User: How does a binder cover a surface where leucines and a tyrosine lie among lysines, glutamates and small polar groups? Greasy side chains favor burial, while charges need water or a partner. The target is a SpoOB alpha-helical domain-containing protein from Bacillaceae, possibly just one domain of it.

Target sequence: MEYHEVMTLLGFTRHEWMNRLQLLHSYSKLGKDEKVQEKIEEAIYLADEERKLSNLNIPETFVWILSFNWTYSQFRIKFHVEESIPKIWEYDKRIRENLEAVVDALSESAQEMELYEGLLHVKTREEEPVIEMSFVGTFTGWNNLQLIGQKDYVREVKIESLPEKKSRCTIVLACNI

Starting minibinder, 73 residues: MEPLLLMQAMAMAAGDPERVLEYAEEYYEYAKENPGEVSWDGLELIEDIAEMIKDEEIRKRILDVRKRLIGLL

The two are predicted to dock like this:
């Protein structure tokens, strides 16, 4: 990794921590103690999930997940890593490329003025290491997802209807092929 | 005024709905000229402050500013 890229990434992480600290300060000024507690717990949770993700030894995927919220302005993820993931380090580049292809396809179906909240879960499914992603929002269509669903690394695409014309889209990607 | 200072100003002014609206409008004007400065955490804070405001007209105007900010993402 070039030093310029490292300096840029460190700058983004510093900006994110400054935002968190300012948010805590603001809720404290508002007297919203439960909100302050919630935001602290979220920060601690994120730090531990980052530790677990780094322990998988998948650096391209690690950077892609950590930088997700800077890359996709209408999308936001939280992520969770199970404790006992089989070794997947040799598939790192492929995992990153597959995640990127899936999310790029989803982003093409995003509506203007819509925010998409997502969860990314690194887990074992039927003894296979997978990444499960789900996003909630209003999508313009499913053609891009139908094409992605035909890829050999996509184990499942599930679309659930939700109130207010929203959908939950869940995609499960294999991490061992 | 930069977004971090504007969020702090809104929180400090929460007892004055018209001042909160003024800072929210300033945040929008700044964000129009500075792409990438809208944060999801800031949008959540604005919504939480708006919920504390009893004046229904001012609350609606603040939430409209929030909607405009979402449009800049």
């Amino acid at each position: 990794m070039e030093y310029h890229e490292v300096m840029t990434l460190l700058g983004f992480t510093r900006h994110e921590w400054m935002n968190r600290l300012q948010l805590l300060h603001s809720y404290s000024k508002l007297g919203k103690d439960e909100k302050v507690q919630e935001k602290i717990e979220e920060a601690i949770y994120l730090a531990d999930e980052e530790r677990k993700l780094s322990n998988l030894n998948i650096p391209e995927t690690f950077v892609w997940i950590l930088s997700f919220n800077w890359t996709y302005s209408q999308f936001r993820i939280k992520f969770h890593v199970e404790e006992s993931i089989p070794k997947i380090w040799e598939y790192d580049k492929r995992i990153r490329e597959n995640l990127e292809a899936v999310v790029d396809a989803l982003s093409e179906s995003a509506q203007e003025m819509e925010l998409y909240e997502g969860l990314l879960h690194v887990k074992t499914r039927e003894e296979e290491p997978v990444i499960e992603m789900s996003f909630v929002g209003t999508f313009t269509g499913w053609n891009n997802l139908q094409l992605i669903g035909q890829k050999d690394y996509v184990r499942e695409v599930k679309i659930e209807s939700l109130p207010e014309k929203k959908s939950r889209c869940t995609i499960v990607l294999a991490c061992n092929i | 005024m930069e977004p971090l200072l504007l969020m702090q100003a809104m929180a400090m002014a929460a007892g004055d709905p018209e001042r909160v609206l003024e800072y929210a409008e300033e945040y929008y004007e700044y964000a129009k000229e500075n792409p990438g400065e809208v944060s999801w955490d800031g949008l959540e804070l604005i919504e939480d402050i708006a919920e504390m405001i009893k004046d229904e007209e001012i609350r609606k105007r603040i939430l409209d500013v929030r909607k405009r900010l979402i449009g800049l993402l």

Model: It has to match shape and polarity together. We can compare each mutant with the template, meaning the best design so far. All structures and outcomes here are computed predictions, with no experimental check.

User: What happens with L45F and L73F in the binder?

Model: This mutant is predicted to bind far better and becomes the template. In helix 3, F45 keeps leucine's contacts with the target's L23, S26 and Y27 and also reaches L30. At the binder's C-terminus, L73 only grazes target S73 and L115, whereas F73 rests against both and Q74, with backbone hydrogen bonds to Q74 and M113. The larger rings probably cover these surfaces more fully, though this pairing cannot divide the credit.

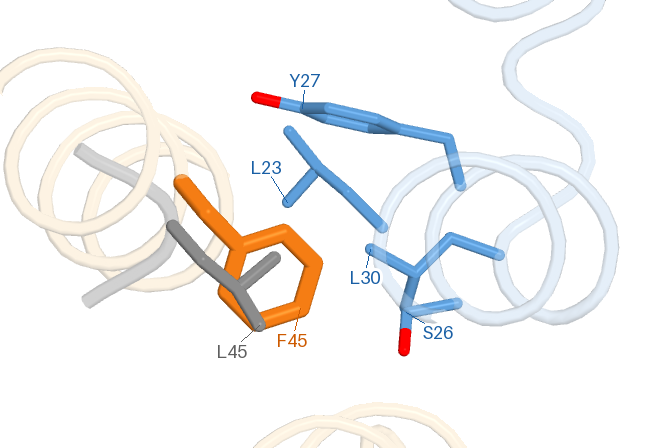
L45F, with the old side chain gray, the new one orange and target L23, S26, Y27 and L30 blue. Each close-up shows one of several predicted models, with close polar atoms joined by dashes; the text follows the consensus of the predictions, so the two can differ.

User: And M7Y with M12D, in helix 1?

Model: The predicted effect is positive, and both are kept. M7 only brushes the target's S26, while Y7 lies against L23 and has a backbone hydrogen bond to S26. D12 retains methionine's contact with target K29 and adds a salt bridge. Either the added packing or the charge pairing could explain the gain.

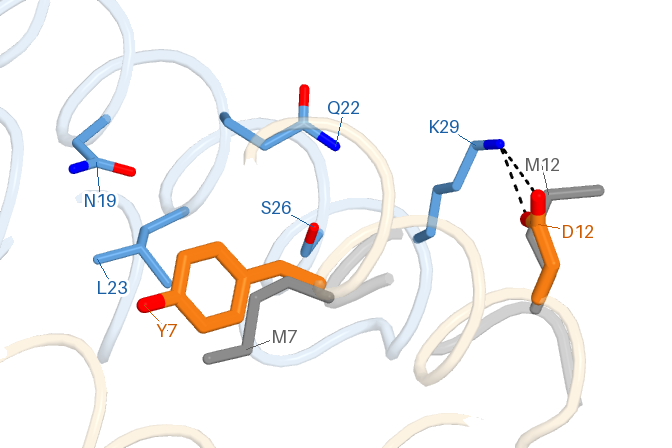
M7Y and M12D beside target N19, Q22, L23, S26 and K29.

User: What about L4K and Q8R, in the same helix?

Model: They come out about level in the prediction, so the template stays. L4 touches the target's H15, M18 and N19, while K4 touches Q22 instead. R8 loses glutamine's hydrogen bonds to target Q22 and H25, but still contacts H25 and keeps the backbone bond to S26. This stretch seems tolerant of long polar side chains.

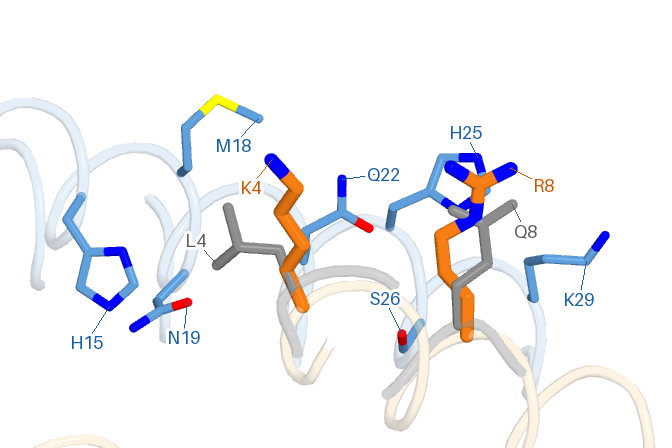
L4K and Q8R near target H15, M18, N19, Q22, H25, S26 and K29.

User: How do D41Y and F45L fare?

Model: The mutant underperforms badly in silico and is dropped. In helix 3, D41's salt bridge with target K39 gives way to tyrosine contacts with E16, N19, R20 and L23, including hydrogen bonds. Meanwhile L45 falls short of target L30, and the binder's Y7 loses its hold on L23 and S26. The new contacts apparently fail to repay these losses.

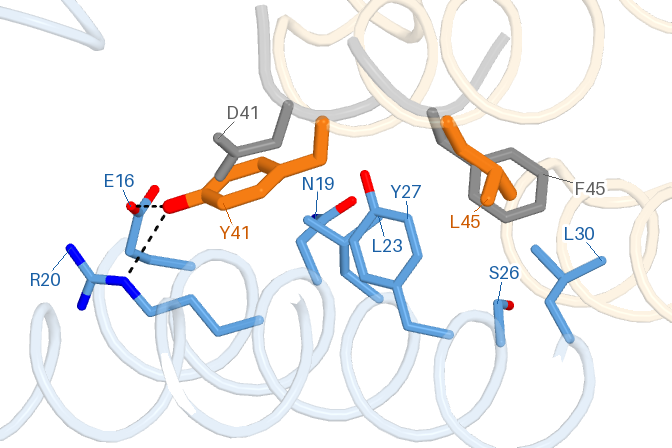
D41Y and F45L with target E16, N19, R20, L23, S26, Y27 and L30, the old binder overlaid on the new pose.

User: Suppose L4K and Q8R come with A24V?

Model: Predicted binding is essentially unchanged, and none is adopted. K4 again shifts to the target's Q22, and R8 touches H25 while sitting near the like charge of K29. Binder position 24, in helix 2, has no stable target contact as alanine or valine.

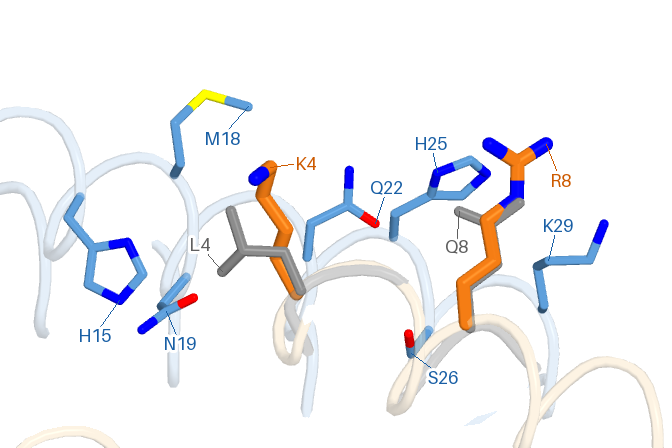
Q8R and L4K among target H15, M18, N19, Q22, H25, S26 and K29.

User: What do L5M and D48N do?

Model: The mutant is predicted to bind worse, so the template stands. Either residue at binder position 5 merely skims target Q22. In helix 3, N48 preserves aspartate's packing and hydrogen bond with target Y27, but the neutral amide cannot form the salt bridge to K35. The missing charge is the likely cost.

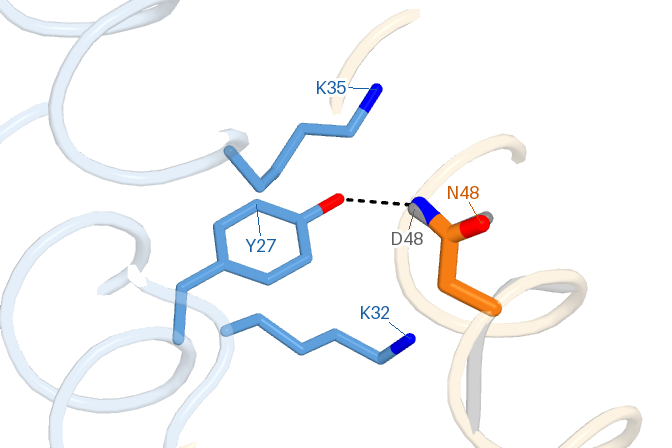
D48N beside target Y27, K32 and K35.

User: And L4E together with F45L?

Model: That pair comes out far behind in the prediction and is discarded. E4 hydrogen-bonds to the target's H15 and touches N19 and Q22, but leaves M18. L45 once more loses target L30, and the backbone bonds from binder Y7 and Q8 to target S26 disappear. Suspicion falls on the missing ring, although E4 may contribute.

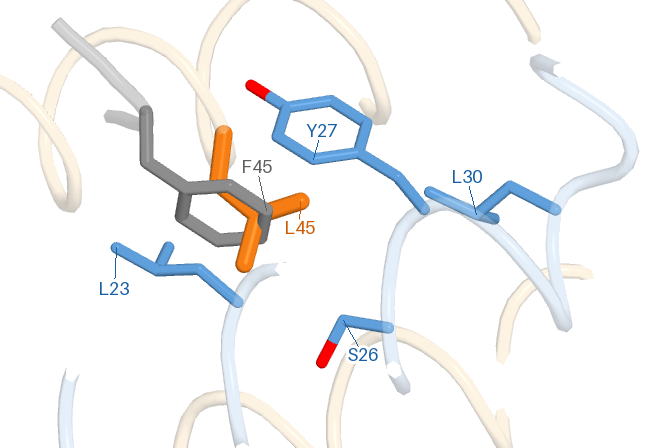
F45L against target L23, S26, Y27 and L30.

User: What of A14Q, D48W and I49Y?

Model: The predicted effect is strongly negative, and none is kept. Q14, in a loop, touches target L30 more fully than alanine does, and Y49 contacts L30 just as isoleucine does. W48 spreads over the target's Y27, L30, K32 and K35, but forfeits the hydrogen bond to Y27 and the salt bridge to K35. Bulk seems a poor substitute for those polar partnerships.

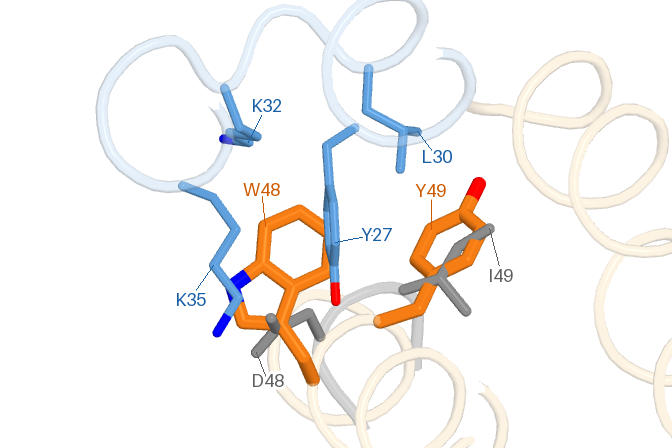
D48W and I49Y with target Y27, L30, K32 and K35.

User: What does V38H do alone?

Model: It underperforms in silico and is set aside. V38, in the loop before helix 3, has a backbone hydrogen bond to target R76. H38 has no lasting contact, and the binder's P35 loses its own backbone bond to R76. Valine's branched side chain may help hold the loop in a shape that allows these bonds.

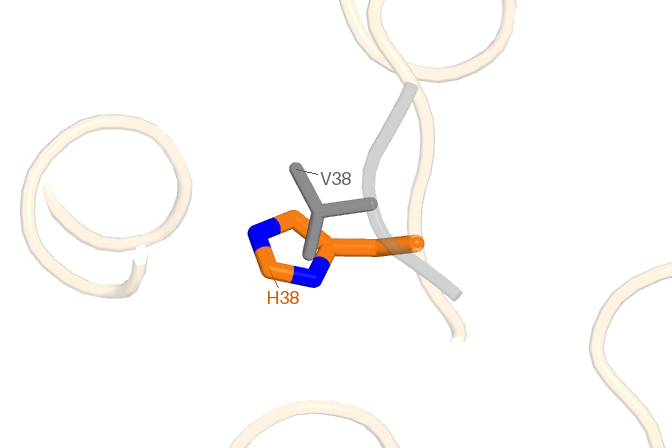
V38H, with the old binder overlaid on the new pose and no target residue near enough to draw.

User: How about L5S with V38A?

Model: This mutant is predicted to bind worse and is not retained. S5 gives up leucine's faint contact with target Q22. With A38, binder positions 35 and 38 again lose their bonds to target R76, and binder E37 stops packing against target H15. Since both a smaller and a larger residue lose the R76 bonds, valine's particular shape may matter.

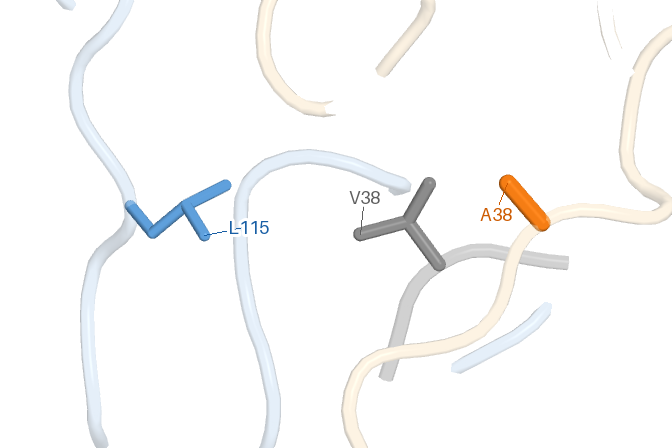
V38A near target L115.

User: And D48L by itself?

Model: It comes out behind in the prediction, so aspartate stays. L48 leans on the target's Y27 and K32 but offers neither a hydrogen bond to Y27 nor a charge for K35. Binder I49 also loses target L30. This single mutation supports the inference that the site prefers a carboxylate.

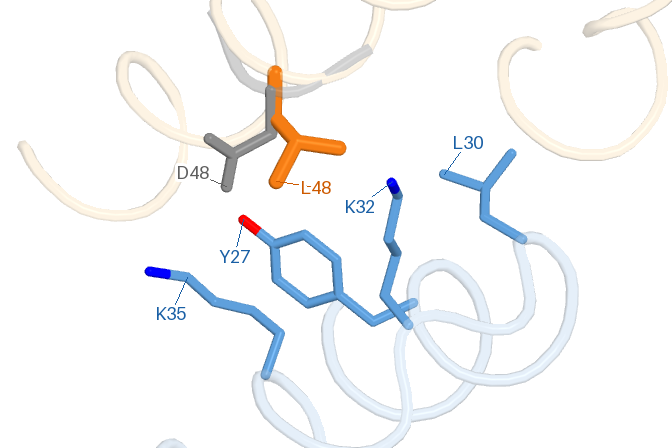
D48L beside target Y27, L30, K32 and K35.

User: What happens with Q8I, E37G and F73L?

Model: Together they are predicted to bind far worse, and the template is unchanged. I8 cannot make glutamine's hydrogen bonds to target Q22 and H25. G37 loses glutamate's bond to target H15, and the surrounding loop releases R76, perhaps through glycine's flexibility. L73 retains only target S73, losing Q74, M113 and L115. With several regions disturbed, no single mutation takes the blame.

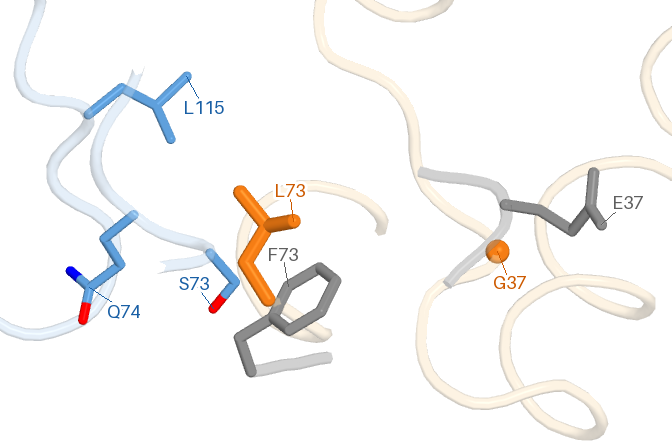
F73L and E37G with target S73, Q74 and L115, the old binder overlaid on the new pose.

User: What about L4K, Y30E and L69I?

Model: This mutant outperforms the template in silico and replaces it. K4 keeps leucine's contact with the target's M18 and exchanges H15 and N19 for Q22. Binder positions 30 and 69, in helices 2 and 4, have no persistent target contact before or after. The contacts do not explain the gain, and the earlier mutants containing L4K come out level.

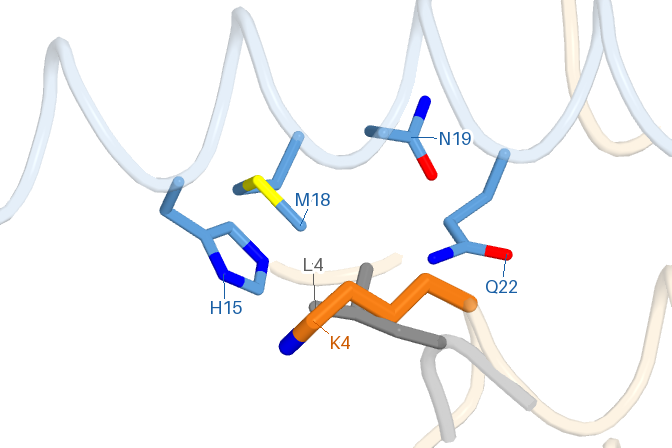
L4K with target H15, M18, N19 and Q22.

User: From there, how do K4T, G36D and F73V fare?

Model: They fall far behind in the prediction and are dropped. T4 trades the target's M18 for N19. D36 loses glycine's light touch on target W70 and R76, and its loop loses the hydrogen bonds to R76 and H15. V73 still meets target S73 and L115 but lacks the backbone bond to Q74. Both an altered loop and a smaller terminal residue are plausible causes.

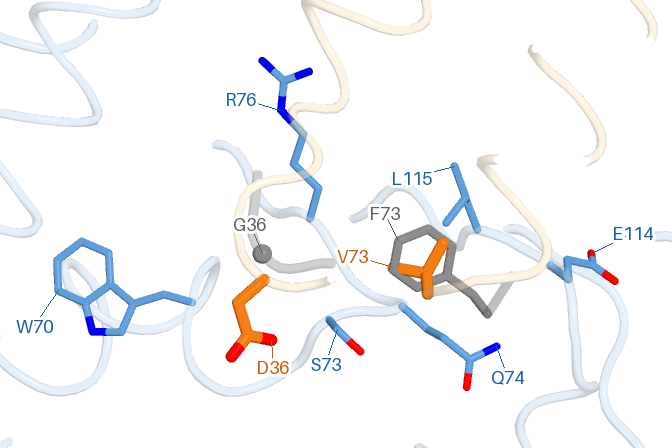
F73V and G36D among target W70, S73, Q74, R76, E114 and L115.

User: And Y7F, F45L and F73S?

Model: The predicted effect is negative, so none carries forward. F7 keeps tyrosine's contacts and adds target Q22. L45 again misses target L30. The binder's new S73 touches target Q74, E114 and L115 without the backbone bond to Q74. Removing the rings at 45 and 73 probably hurts, though the contacts leave unclear why the drop is milder than in other mutants that remove just one.

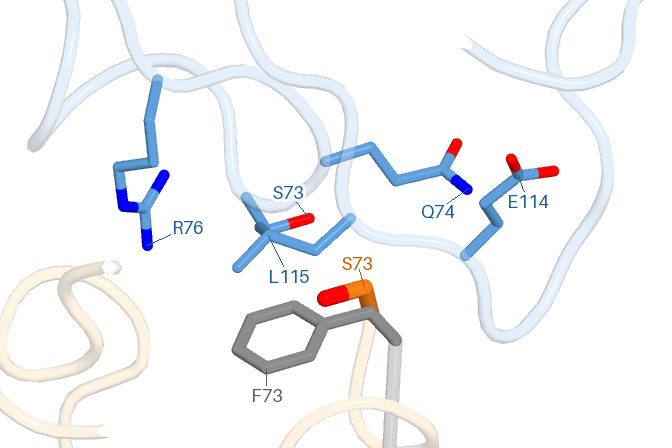
Binder F73S beside target S73, Q74, R76, E114 and L115.

User: What does A24V do on its own?

Model: The predicted effect is neutral, and alanine stays. Neither residue makes a stable contact with the target. Binder K4 picks up target N19 and a hydrogen bond to H15, without evident benefit.

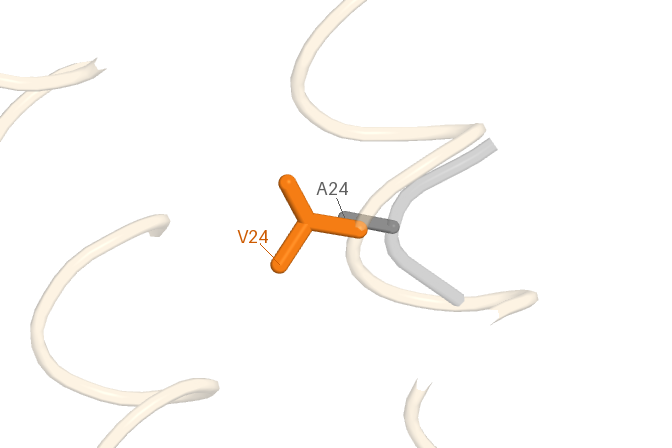
A24V, with no target residue close enough to show.

User: And P3I?

Model: It comes out ahead in the prediction and joins the template. Neither residue engages the target steadily, although neighboring K4 gains contact with target N19. That contact also appears with A24V, so it hardly explains the result. Replacing proline may change how the start of helix 1 settles, but that is conjecture.

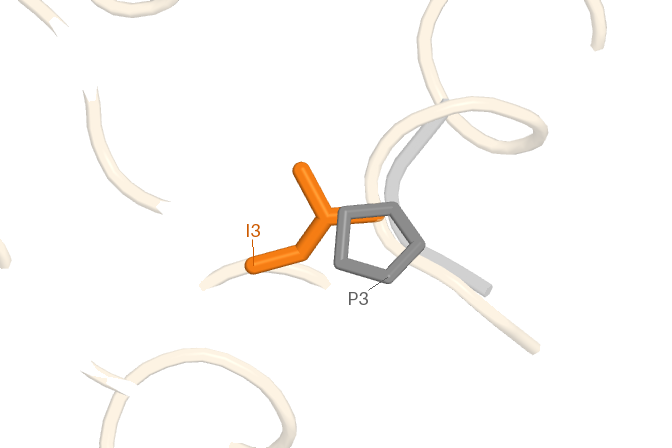
P3I, with no target residue near enough to appear.

User: How do V38N and M52V fare?

Model: This mutant is predicted to bind far worse, so the template stays. N38 only grazes target R76, and the backbone bonds to it from binder positions 35 and 38 are lost, as with the other replacements for this valine. In helix 3, the shorter V52 scarcely reaches the target's L30 and K32, where methionine rests against both. Binder F73 also loses its contact with target S73 and its bond to Q74. A loosened loop and thinner packing may both contribute.

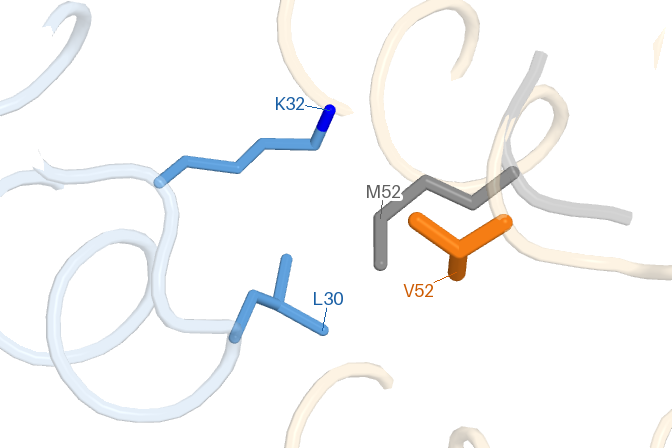
M52V beside target L30 and K32.

User: Which design is best overall, and what does this target want from a binder?

Model: The best carries P3I, L4K, M7Y, M12D, Y30E, L45F, L69I and L73F. It is predicted to bind far better than the starting design, with a confidently modelled interface.

Final sequence: MEIKLLYQAMADAAGDPERVLEYAEEYYEEAKENPGEVSWDGLEFIEDIAEMIKDEEIRKRILDVRKRIIGLF

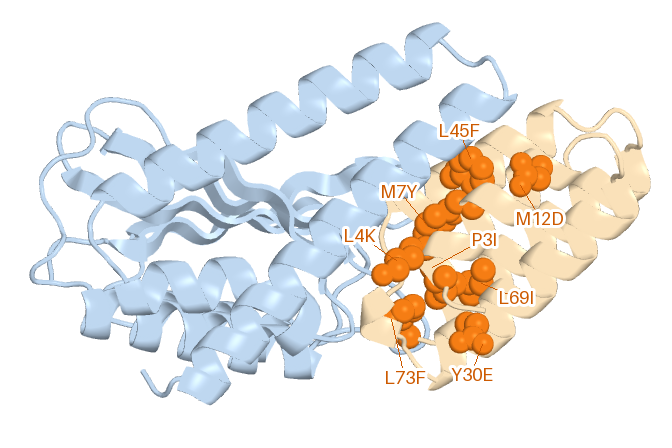
The final complex, with the target pale blue, the binder pale orange and side chains that differ from the start as orange spheres.

The predictions favor a nonpolar center, with binder F45 spanning the target's L23, S26, Y27 and L30, flanked by binder Y7, A11, I49 and M52. At a second patch, they favor F73 against target S73 and L115, while binder W40 covers target R76, L115 and E117. Neither phenylalanine is ever changed alone, so their separate contributions remain inferred.

Around that center, they favor carboxylates facing lysines. The clearest case is binder D48, which pairs with target K35 and hydrogen-bonds to Y27. Binder D12 pairs with target K29, and binder D41 and E44 supply further salt bridges. They also favor keeping the binder's loop from P35 to V38, especially the valine, with its bonds to target R76 and H15. Isoleucine is preferred to proline at binder position 3, while positions 4 and 24 tolerate some variation.

The changes to avoid, on these predictions, are shrinking the rings at 45 and 73, removing the charge at 48, replacing V38, and giving up salt bridges for bulky side chains that merely touch more of the target.